Antibody Fv designs against an ArsR family regulator

A proline flanked by two arginines sits in a loop at the binding site of the target, an ArsR family transcriptional regulator from a Chloroflexota bacterium. Every structure and outcome here is a computer prediction, and none has been tested by experiment.

Target sequence: MLAEDFLDDLCPRVRPLVAHILSCGCGCAALDLFQNRPRTWNETADIAYHLQQPTEEVIQDLNLLADLGVIDRRDSLGMTFYRLTEDKEILQALDQYWTSREVWRARWQETRVALEL

Starting Fv: VH: DVQLQESGPSLVKPSQTLSLTCSVTGDSIKYTAWSWIRKFPGNRLEYMGYVYSNGFTDYNPSLKSRISITRDTSKNQYYLDLNSVTTEDTATYYCANDNLDYWGQGTLVTVSA VL: DIVLTQSPATLSVTPGNSVSLSCRASQSVYFALHWYQQKSHESPRLLIKARSTLMSGIPSRFSGSGSGTDFTLSINSVETEDFGMYFCQQSYLDPVTFGGGTKLEIK

Computed backbone of the complex, before any changes:
Amino acid sequence: MLAEDFLDDLCPRVRPLVAHILSCGCGCAALDLFQNRPRTWNETADIAYHLQQPTEEVIQDLNLLADLGVIDRRDSLGMTFYRLTEDKEILQALDQYWTSREVWRARWQETRVALEL
Amino acid sequence: DVQLQESGPSLVKPSQTLSLTCSVTGDSIKYTAWSWIRKFPGNRLEYMGYVYSNGFTDYNPSLKSRISITRDTSKNQYYLDLNSVTTEDTATYYCANDNLDYWGQGTLVTVSA
Amino acid sequence: DIVLTQSPATLSVTPGNSVSLSCRASQSVYFALHWYQQKSHESPRLLIKARSTLMSGIPSRFSGSGSGTDFTLSINSVETEDFGMYFCQQSYLDPVTFGGGTKLEIK
């Protein structure tokens, strides 16, 4: 089962987002952070700390997600904060992504092992 | 490997301020949110609030006029002050990290004349 | 505030049998529902985060399911070490709230 088949089941609005995440891989870690407390504001340095990544690289990923409408961005008192969107279509698509990711990863791993035999 | 430990008095008189300390080892409180939760007699849990990076706080609205959560990053400690306590504030108080996957042992505080 | 209603309040079970504990939210919390175990004189222990993710070190006989407003914690083949209190908790909307708990006890 290829990643393209999984993408066809997604809402057309969020399909480009998920396709980008799957091709890049860098956005997955940031999204996973927001899963536990979707509507809590997270400051950039805290996100970088959780991800164990340089702040500069985290900002790039966060700005992409914000531009795609996946997360909200707010500047206050010289700091930038992020939280997951309230958009129901995006939340439902992210829920499908997190649920399907484990299945897709397992099937991808099986395919790779079979090809090496 | 993160450990949290509550400390403070076990008995407080009505109308006084309940003050507790959480000492954290194995992680820095400089980043992320650090929480206080209490468990009343009868097994009801209440999330009280947190202190966040840069000293920002968010409190349960039910406590907002009475609660203060502060921190001292040089000691890696954060604190709970609950003003004007009554016997209804008798509970076991816990400190915990932002995701609530690490908790202190809890400290019973009794409010009694 | 989002109210979490757990049922039943007490569940008596013979070791070896399987059980399901219910948590119902007053509004959708999507995937932001978590399960804790608390034994006598211990702190709460996170078992399952985000509806169904089993925490490291938690036995595979524990599982979580559900969505939106209705969530279930399942324990397959209950062992004597599983007796105690179980709480659900939501983190979708502040303030964080907990359910009233289910006491799992030996029959």
């Amino acid at each position: 089962m290829l990643a393209e088949d999984f993408l066809d089941d997604l809402c057309p609005r969020v399909r480009p987002l998920v396709a980008h995440i799957l091709s890049c891989g860098c956005g997955c870690a940031a999204l996973d952070l927001f899963q536990n407390r979707p509507r809590t504001w997270n400051e950039t340095a805290d996100i970088a700390y959780h991800l164990q990544q340089p702040t500069e690289e985290v900002i790039q990923d966060l700005n992409l997600l914000a531009d795609l409408g996946v997360i909200d961005r707010r500047d206050s008192l010289g700091m930038t904060f992020y939280r997951l969107t309230e958009d129901k279509e995006i939340l439902q698509a992210l829920d499908q992504y997190w649920t399907s990711r484990e299945v897709w990863r397992a099937r991808w791993q099986e395919t790779r092992v079979a090809l090496e035999l | 490997d993160v450990q949290l430990q509550e400390s403070g008095p076990s008995l407080v008189k009505p109308s006084q301020t309940l003050s507790l300390t959480c000492s954290v080892t194995g992680d820095s409180i400089k980043y992320t949110a650090w929480s206080w939760i209490r468990k009343f007699p009868g097994n009801r849990l209440e999330y009280m609030g947190y202190v966040y990076s840069n000293g920002f706080t968010d409190y349960n609205p039910s406590l907002k006029s009475r609660i203060s959560i502060t921190r001292d990053t040089s000691k890696n400690q954060y604190y709970l002050d609950l003003n004007s306590v009554t016997t209804e504030d008798t509970a076991t108080y816990y400190c915990a990290n932002d995701n609530l996957d690490y908790w202190g042992q809890g400290t019973l505080v009794t409010v009694s004349a | 505030d989002i109210v979490l209603t757990q049922s039943p309040a007490t569940l008596s079970v013979t070791p070896g049998n399987s059980v399901s504990l219910s948590c119902r939210a007053s509004q959708s919390v999507y995937f932001a529902l978590h399960w804790y175990q608390q034994k006598s004189h211990e702190s709460p222990r996170l078992l399952i985060k985000a509806r169904s993710t089993l925490m490291s070190g938690i036995p595979s006989r524990f599982s979580g399911s559900g969505s939106g407003t209705d969530f279930t914690l399942s324990i397959n083949s209950v062992e004597t070490e599983d007796f105690g209190m179980y709480f659900c908790q939501q983190s979708y909307l502040d303030p964080v709230t907990f359910g009233g708990g289910t006491k799992l006890e030996i029959k």

Numbering runs sequentially along each chain and follows no antibody scheme. Binder residues are always marked heavy or light, and unmarked residues belong to the target. Each design is made from, and compared with, the best so far, called the parent sequence.

Design 1 changes F to N at heavy position 56, where the CDR-H2 ring rests against target M79 and F81. Checked in silico, the edit looks like a downgrade and is dropped. The complex has no reliable predicted arrangement, but a small polar amide is plausibly a poor partner for these hydrophobic strand residues.

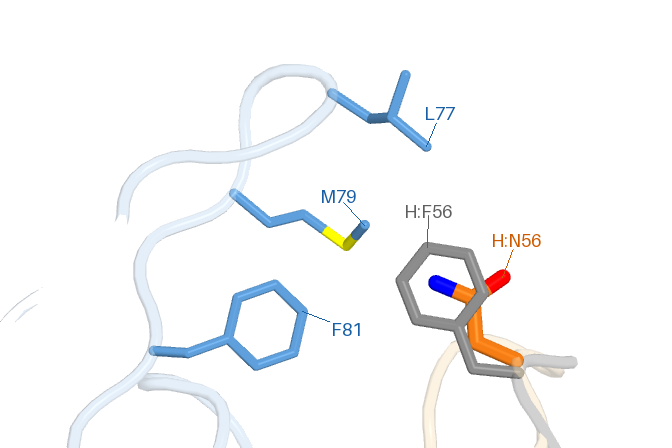
F to N at heavy position 56, with the old side chain gray, the new one orange, and target L77, M79 and F81 blue. The close-ups each come from a single predicted structure, whose polar contacts are dashed; the discussion ignores those that don't recur across predictions.

Design 2 changes S to K at light position 91 and Y to V at light position 92, in CDR-L3. The serine hydrogen bonds to the target's N36 backbone and touches R37, while the tyrosine lies against P38 and R39. The predicted outcome for target engagement is a large loss, and neither edit is kept. The binder cannot be placed with confidence. Lysine may crowd an already positive loop, and valine may cover too little of it, but their effects cannot be separated.

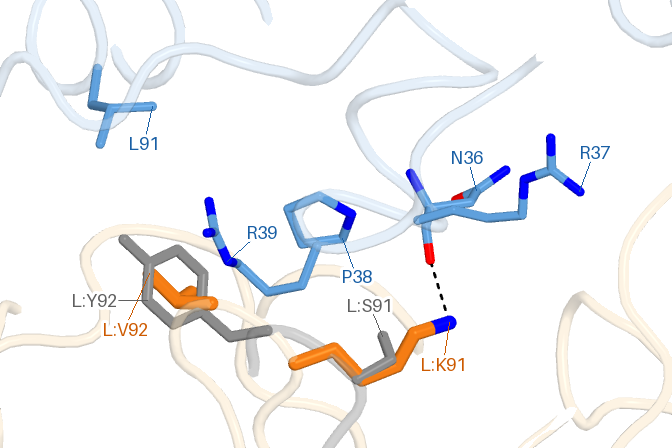
S to K at light position 91 and Y to V at light position 92, with target N36 through R39 and L91.

Design 3 changes A to K at light position 50, a CDR-L2 contact with target Q35. Relative to the parent sequence, it is predicted to bind better, and the edit carries forward. Lysine keeps that contact and hydrogen bonds to Q35 and N36, so the gain likely comes from reaching polar partners that alanine cannot bond with. Elsewhere, light Y92 picks up target L91, and heavy Y47 loses its hydrogen bond to target R37.

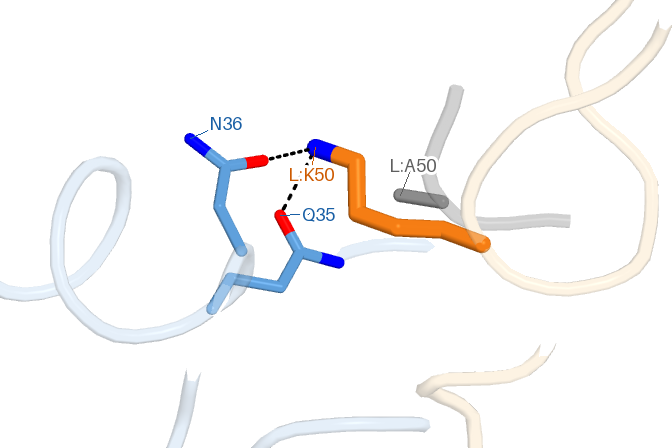
A to K at light position 50, with target Q35 and N36.

Design 4 changes S to H at heavy position 53, which only grazes target E43 and D46. The resulting binder is predicted to be far looser than the parent sequence, so serine stays. No dependable structure emerges, though the ring may be too bulky for this spot.

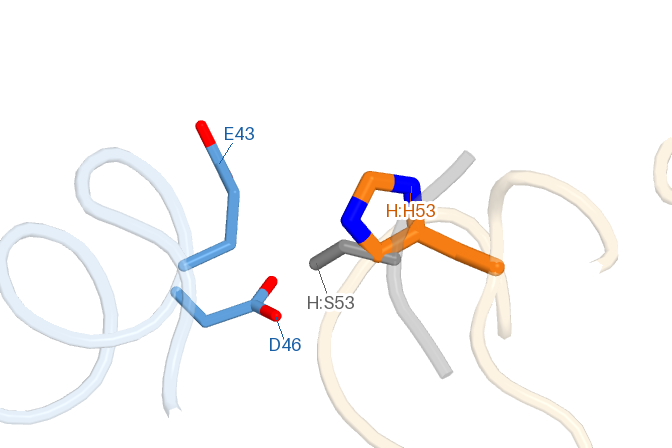
S to H at heavy position 53, with target E43 and D46.

Design 5 changes D to S at heavy position 98, which has a backbone hydrogen bond to target R37, and L to T at light position 93, which touches target R39. Flagging the pair as predicted to be tighter than the parent sequence; both carry forward. Both contacts persist. Heavy T32 gains target Y49 and heavy Y50 gains target T40, while heavy D27, Y31 and T32 lose contacts with target Y49, A45 and D46, respectively. This reshuffle does not clearly explain the gain, and neither edit can be credited alone.

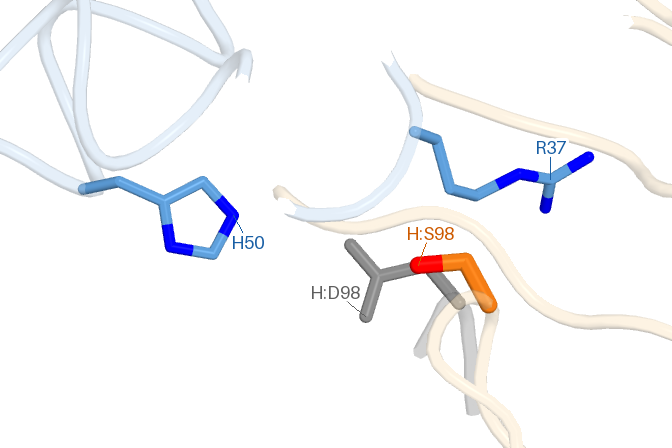
D to S at heavy position 98, with target R37 and H50.

Design 6 changes F to W at light position 31, where the CDR-L1 ring sits among target Q35, P38, D95 and W98. In silico, this looks like an upgrade, and it joins the parent sequence. Tryptophan keeps those neighbours, reaches L84 and L91, and hydrogen bonds to the Q35 backbone. The larger ring seems to fill the pocket better, outweighing the contacts lost by heavy T32 with target Y49 and by heavy Y52 with target F81.

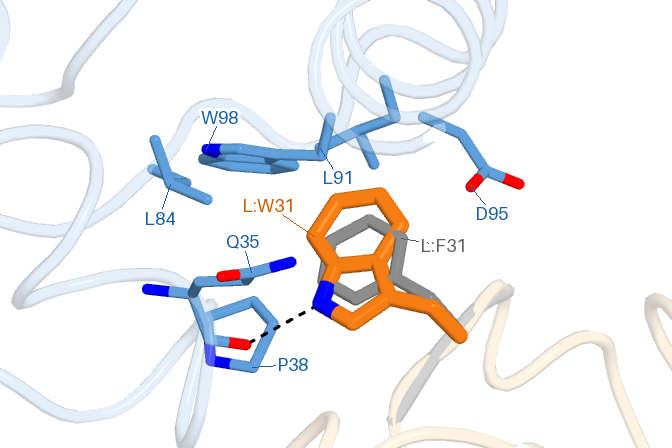
F to W at light position 31, with target Q35, P38, L84, L91, D95 and W98.

Design 7 changes W to Y at light position 31, replacing the ring that spans that pocket. The computed outcome is a large loss, and tryptophan stays. Tyrosine retains the Q35 backbone bond and the other neighbours but misses L84 and L91. This suggests that reaching the leucines matters more than the hydrogen bond alone.

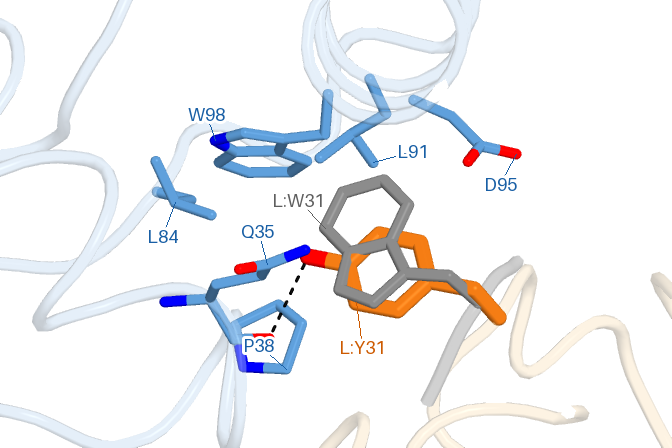
W to Y at light position 31, with target Q35, P38, L84, L91, D95 and W98.

Design 8 changes Y to F at heavy position 52, which leans on target W41 and hydrogen bonds to its backbone. Relative to the parent sequence, predicted binding is about the same, and the edit is not kept. Phenylalanine gives up W41 and meets T40 instead, so the hydroxyl appears dispensable.

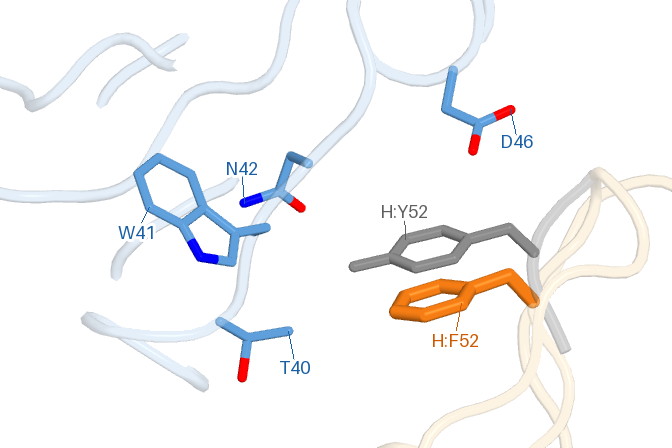
Y to F at heavy position 52, with target T40, W41, N42 and D46.

Design 9 changes N to Y at heavy position 99, a CDR-H3 contact with target N36. The resulting binder is modelled as about as tight as the parent sequence, which stands. Tyrosine touches N36 and R37 and hydrogen bonds to the L33 backbone, and heavy Y50 also meets R37. The contacts do not explain why these additions bring no gain.

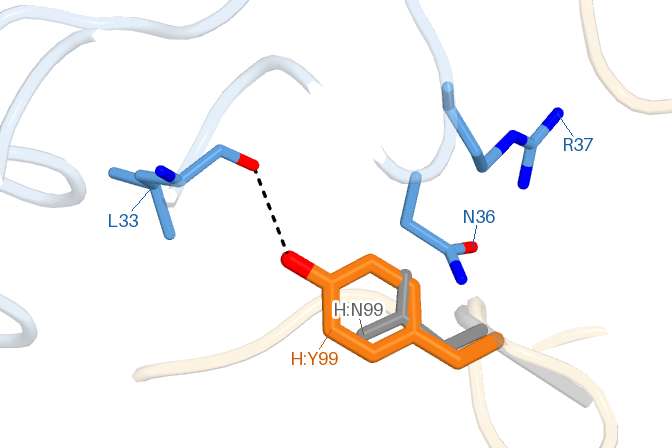
N to Y at heavy position 99, with target L33, N36 and R37.

Design 10 changes Y to M at light position 30, which lies against target L91. Flagging this as indistinguishable from the parent sequence in the prediction; tyrosine stays. Methionine touches L91 and Q92, suggesting that a flexible hydrophobic chain covers the leucine about as well as a ring.

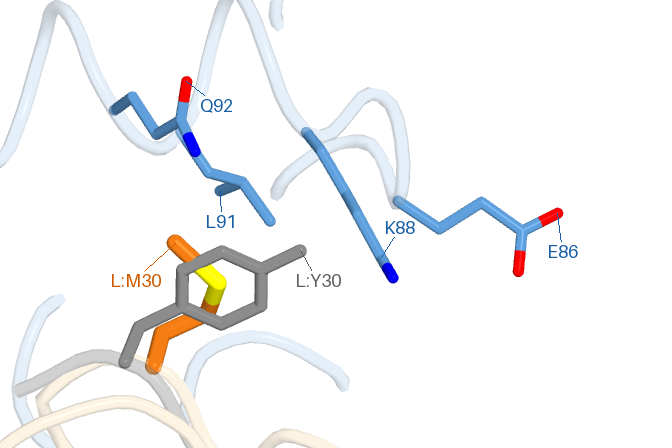
Y to M at light position 30, with target E86, K88, L91 and Q92.

Design 11 changes A to L at light position 32, whose methyl group meets target P38. Checked in silico, it looks like a major downgrade and is discarded. Leucine touches N36 and P38, and heavy Y31 and Y52 gain contacts. However, light W31 and Y92 both lose target P38, and light Y92 loses its backbone bond with target R39. The extra bulk likely pushes the loop away from its aromatic partners.

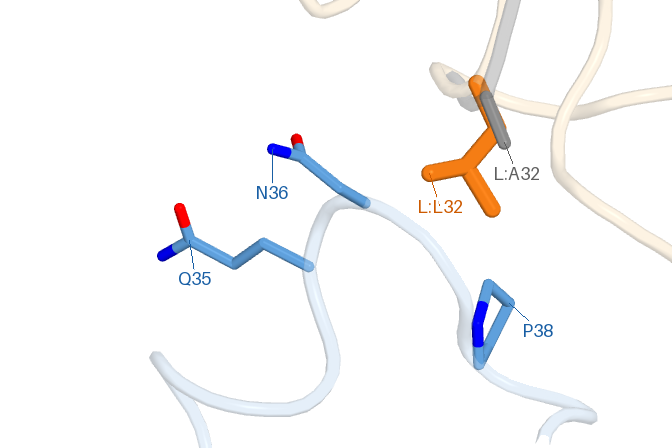
A to L at light position 32, with target Q35, N36 and P38.

Design 12 changes T to S at light position 93, which rests against target R39. The predicted outcome is essentially no change, and threonine remains. Serine only brushes R39, so this side chain contact seems to contribute little.

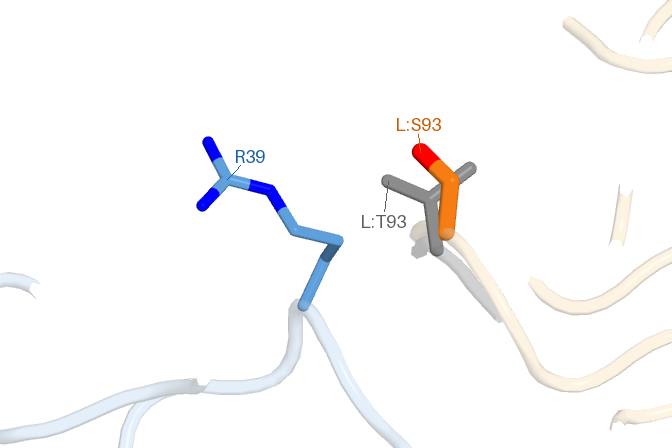
T to S at light position 93, with target R39.

Design 13 changes N to D at heavy position 99, where asparagine touches target N36. Relative to the parent sequence, it is expected to bind about the same and is not adopted. Aspartate hydrogen bonds to N36, which light K49 now also touches. With amide, aromatic and acidic side chains faring alike, this position looks permissive.

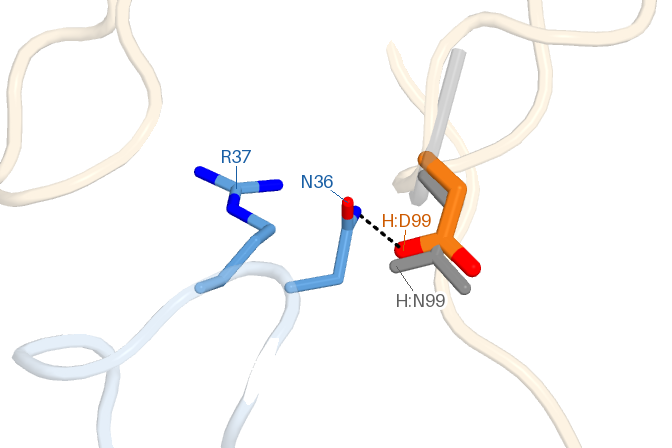
N to D at heavy position 99, with target N36 and R37.

Design 14 changes R to K at light position 51, which forms a salt bridge with target D95. The resulting binder is predicted to be about as tight as the parent sequence, and arginine stays. Lysine preserves the bridge, so either positive group appears to serve.

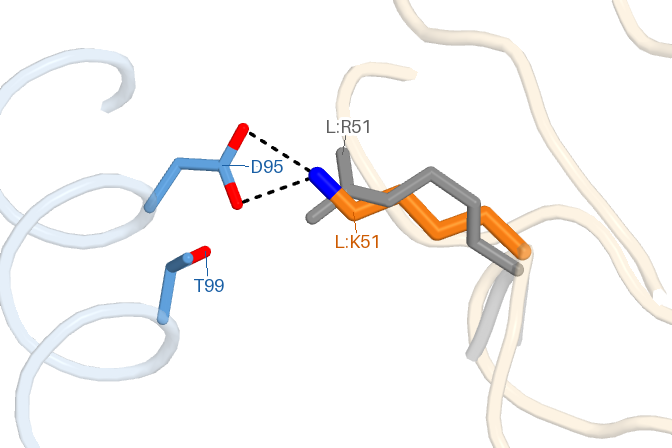
R to K at light position 51, with target D95 and T99.

Design 15 changes Y to R at light position 30, which touches target L91, and S to N at light position 91, which hydrogen bonds to the target's N36 backbone. Flagging the pair as predicted to be far looser than the parent sequence; both are dropped. The modelled placement is too uncertain to read contacts from. Arginine may suit the leucine poorly, or asparagine may crowd the loop, but neither edit is tested alone.

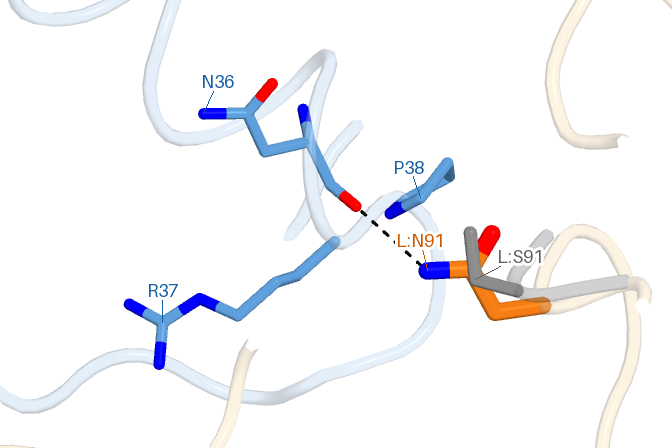
S to N at light position 91, with target N36, R37 and P38.

The best overall is design 6, predicted to bind far better than the start, with a confidently modelled interface. It carries D to S at heavy position 98, F to W at light position 31, A to K at light position 50, and L to T at light position 93.

Final Fv: VH: DVQLQESGPSLVKPSQTLSLTCSVTGDSIKYTAWSWIRKFPGNRLEYMGYVYSNGFTDYNPSLKSRISITRDTSKNQYYLDLNSVTTEDTATYYCANSNLDYWGQGTLVTVSA VL: DIVLTQSPATLSVTPGNSVSLSCRASQSVYWALHWYQQKSHESPRLLIKKRSTLMSGIPSRFSGSGSGTDFTLSINSVETEDFGMYFCQQSYTDPVTFGGGTKLEIK

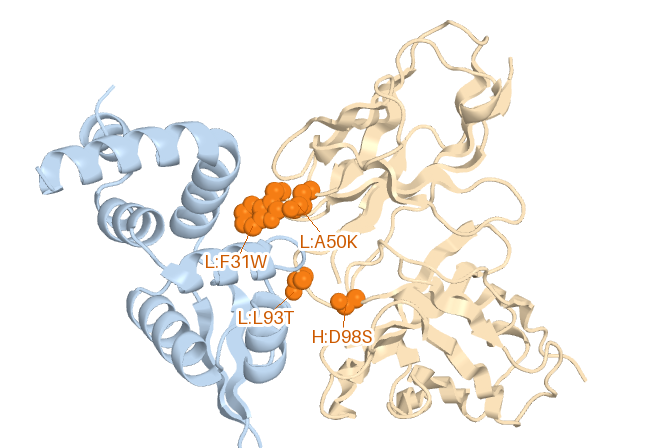
The final complex, with the target pale blue, the binder pale orange, and side chains that differ from the start as orange spheres.

The predictions favor a light chain fitted closely around target Q35 through R39. That means tryptophan at light 31 to reach target L84 and L91, lysine at light 50 to bond with target Q35, and a small residue at light 32 beside target P38. Either arginine or lysine at light 51 pairs with target D95. Light S91 and Y92, which bond to the loop's backbone, are best retained, though that evidence comes only from paired edits.

On the heavy chain, the predictions favor a hydrophobic ring at 56 against target M79 and a small serine at 53. Heavy S98 and light T93 are supported as a pair. There is some latitude at heavy 52 (Y or F), heavy 99 (N, Y or D), light 30 (Y or M) and light 93 (T or S). The edits to avoid are added bulk at light 32 or heavy 53, a smaller ring at light 31, and a small polar side chain at heavy 56.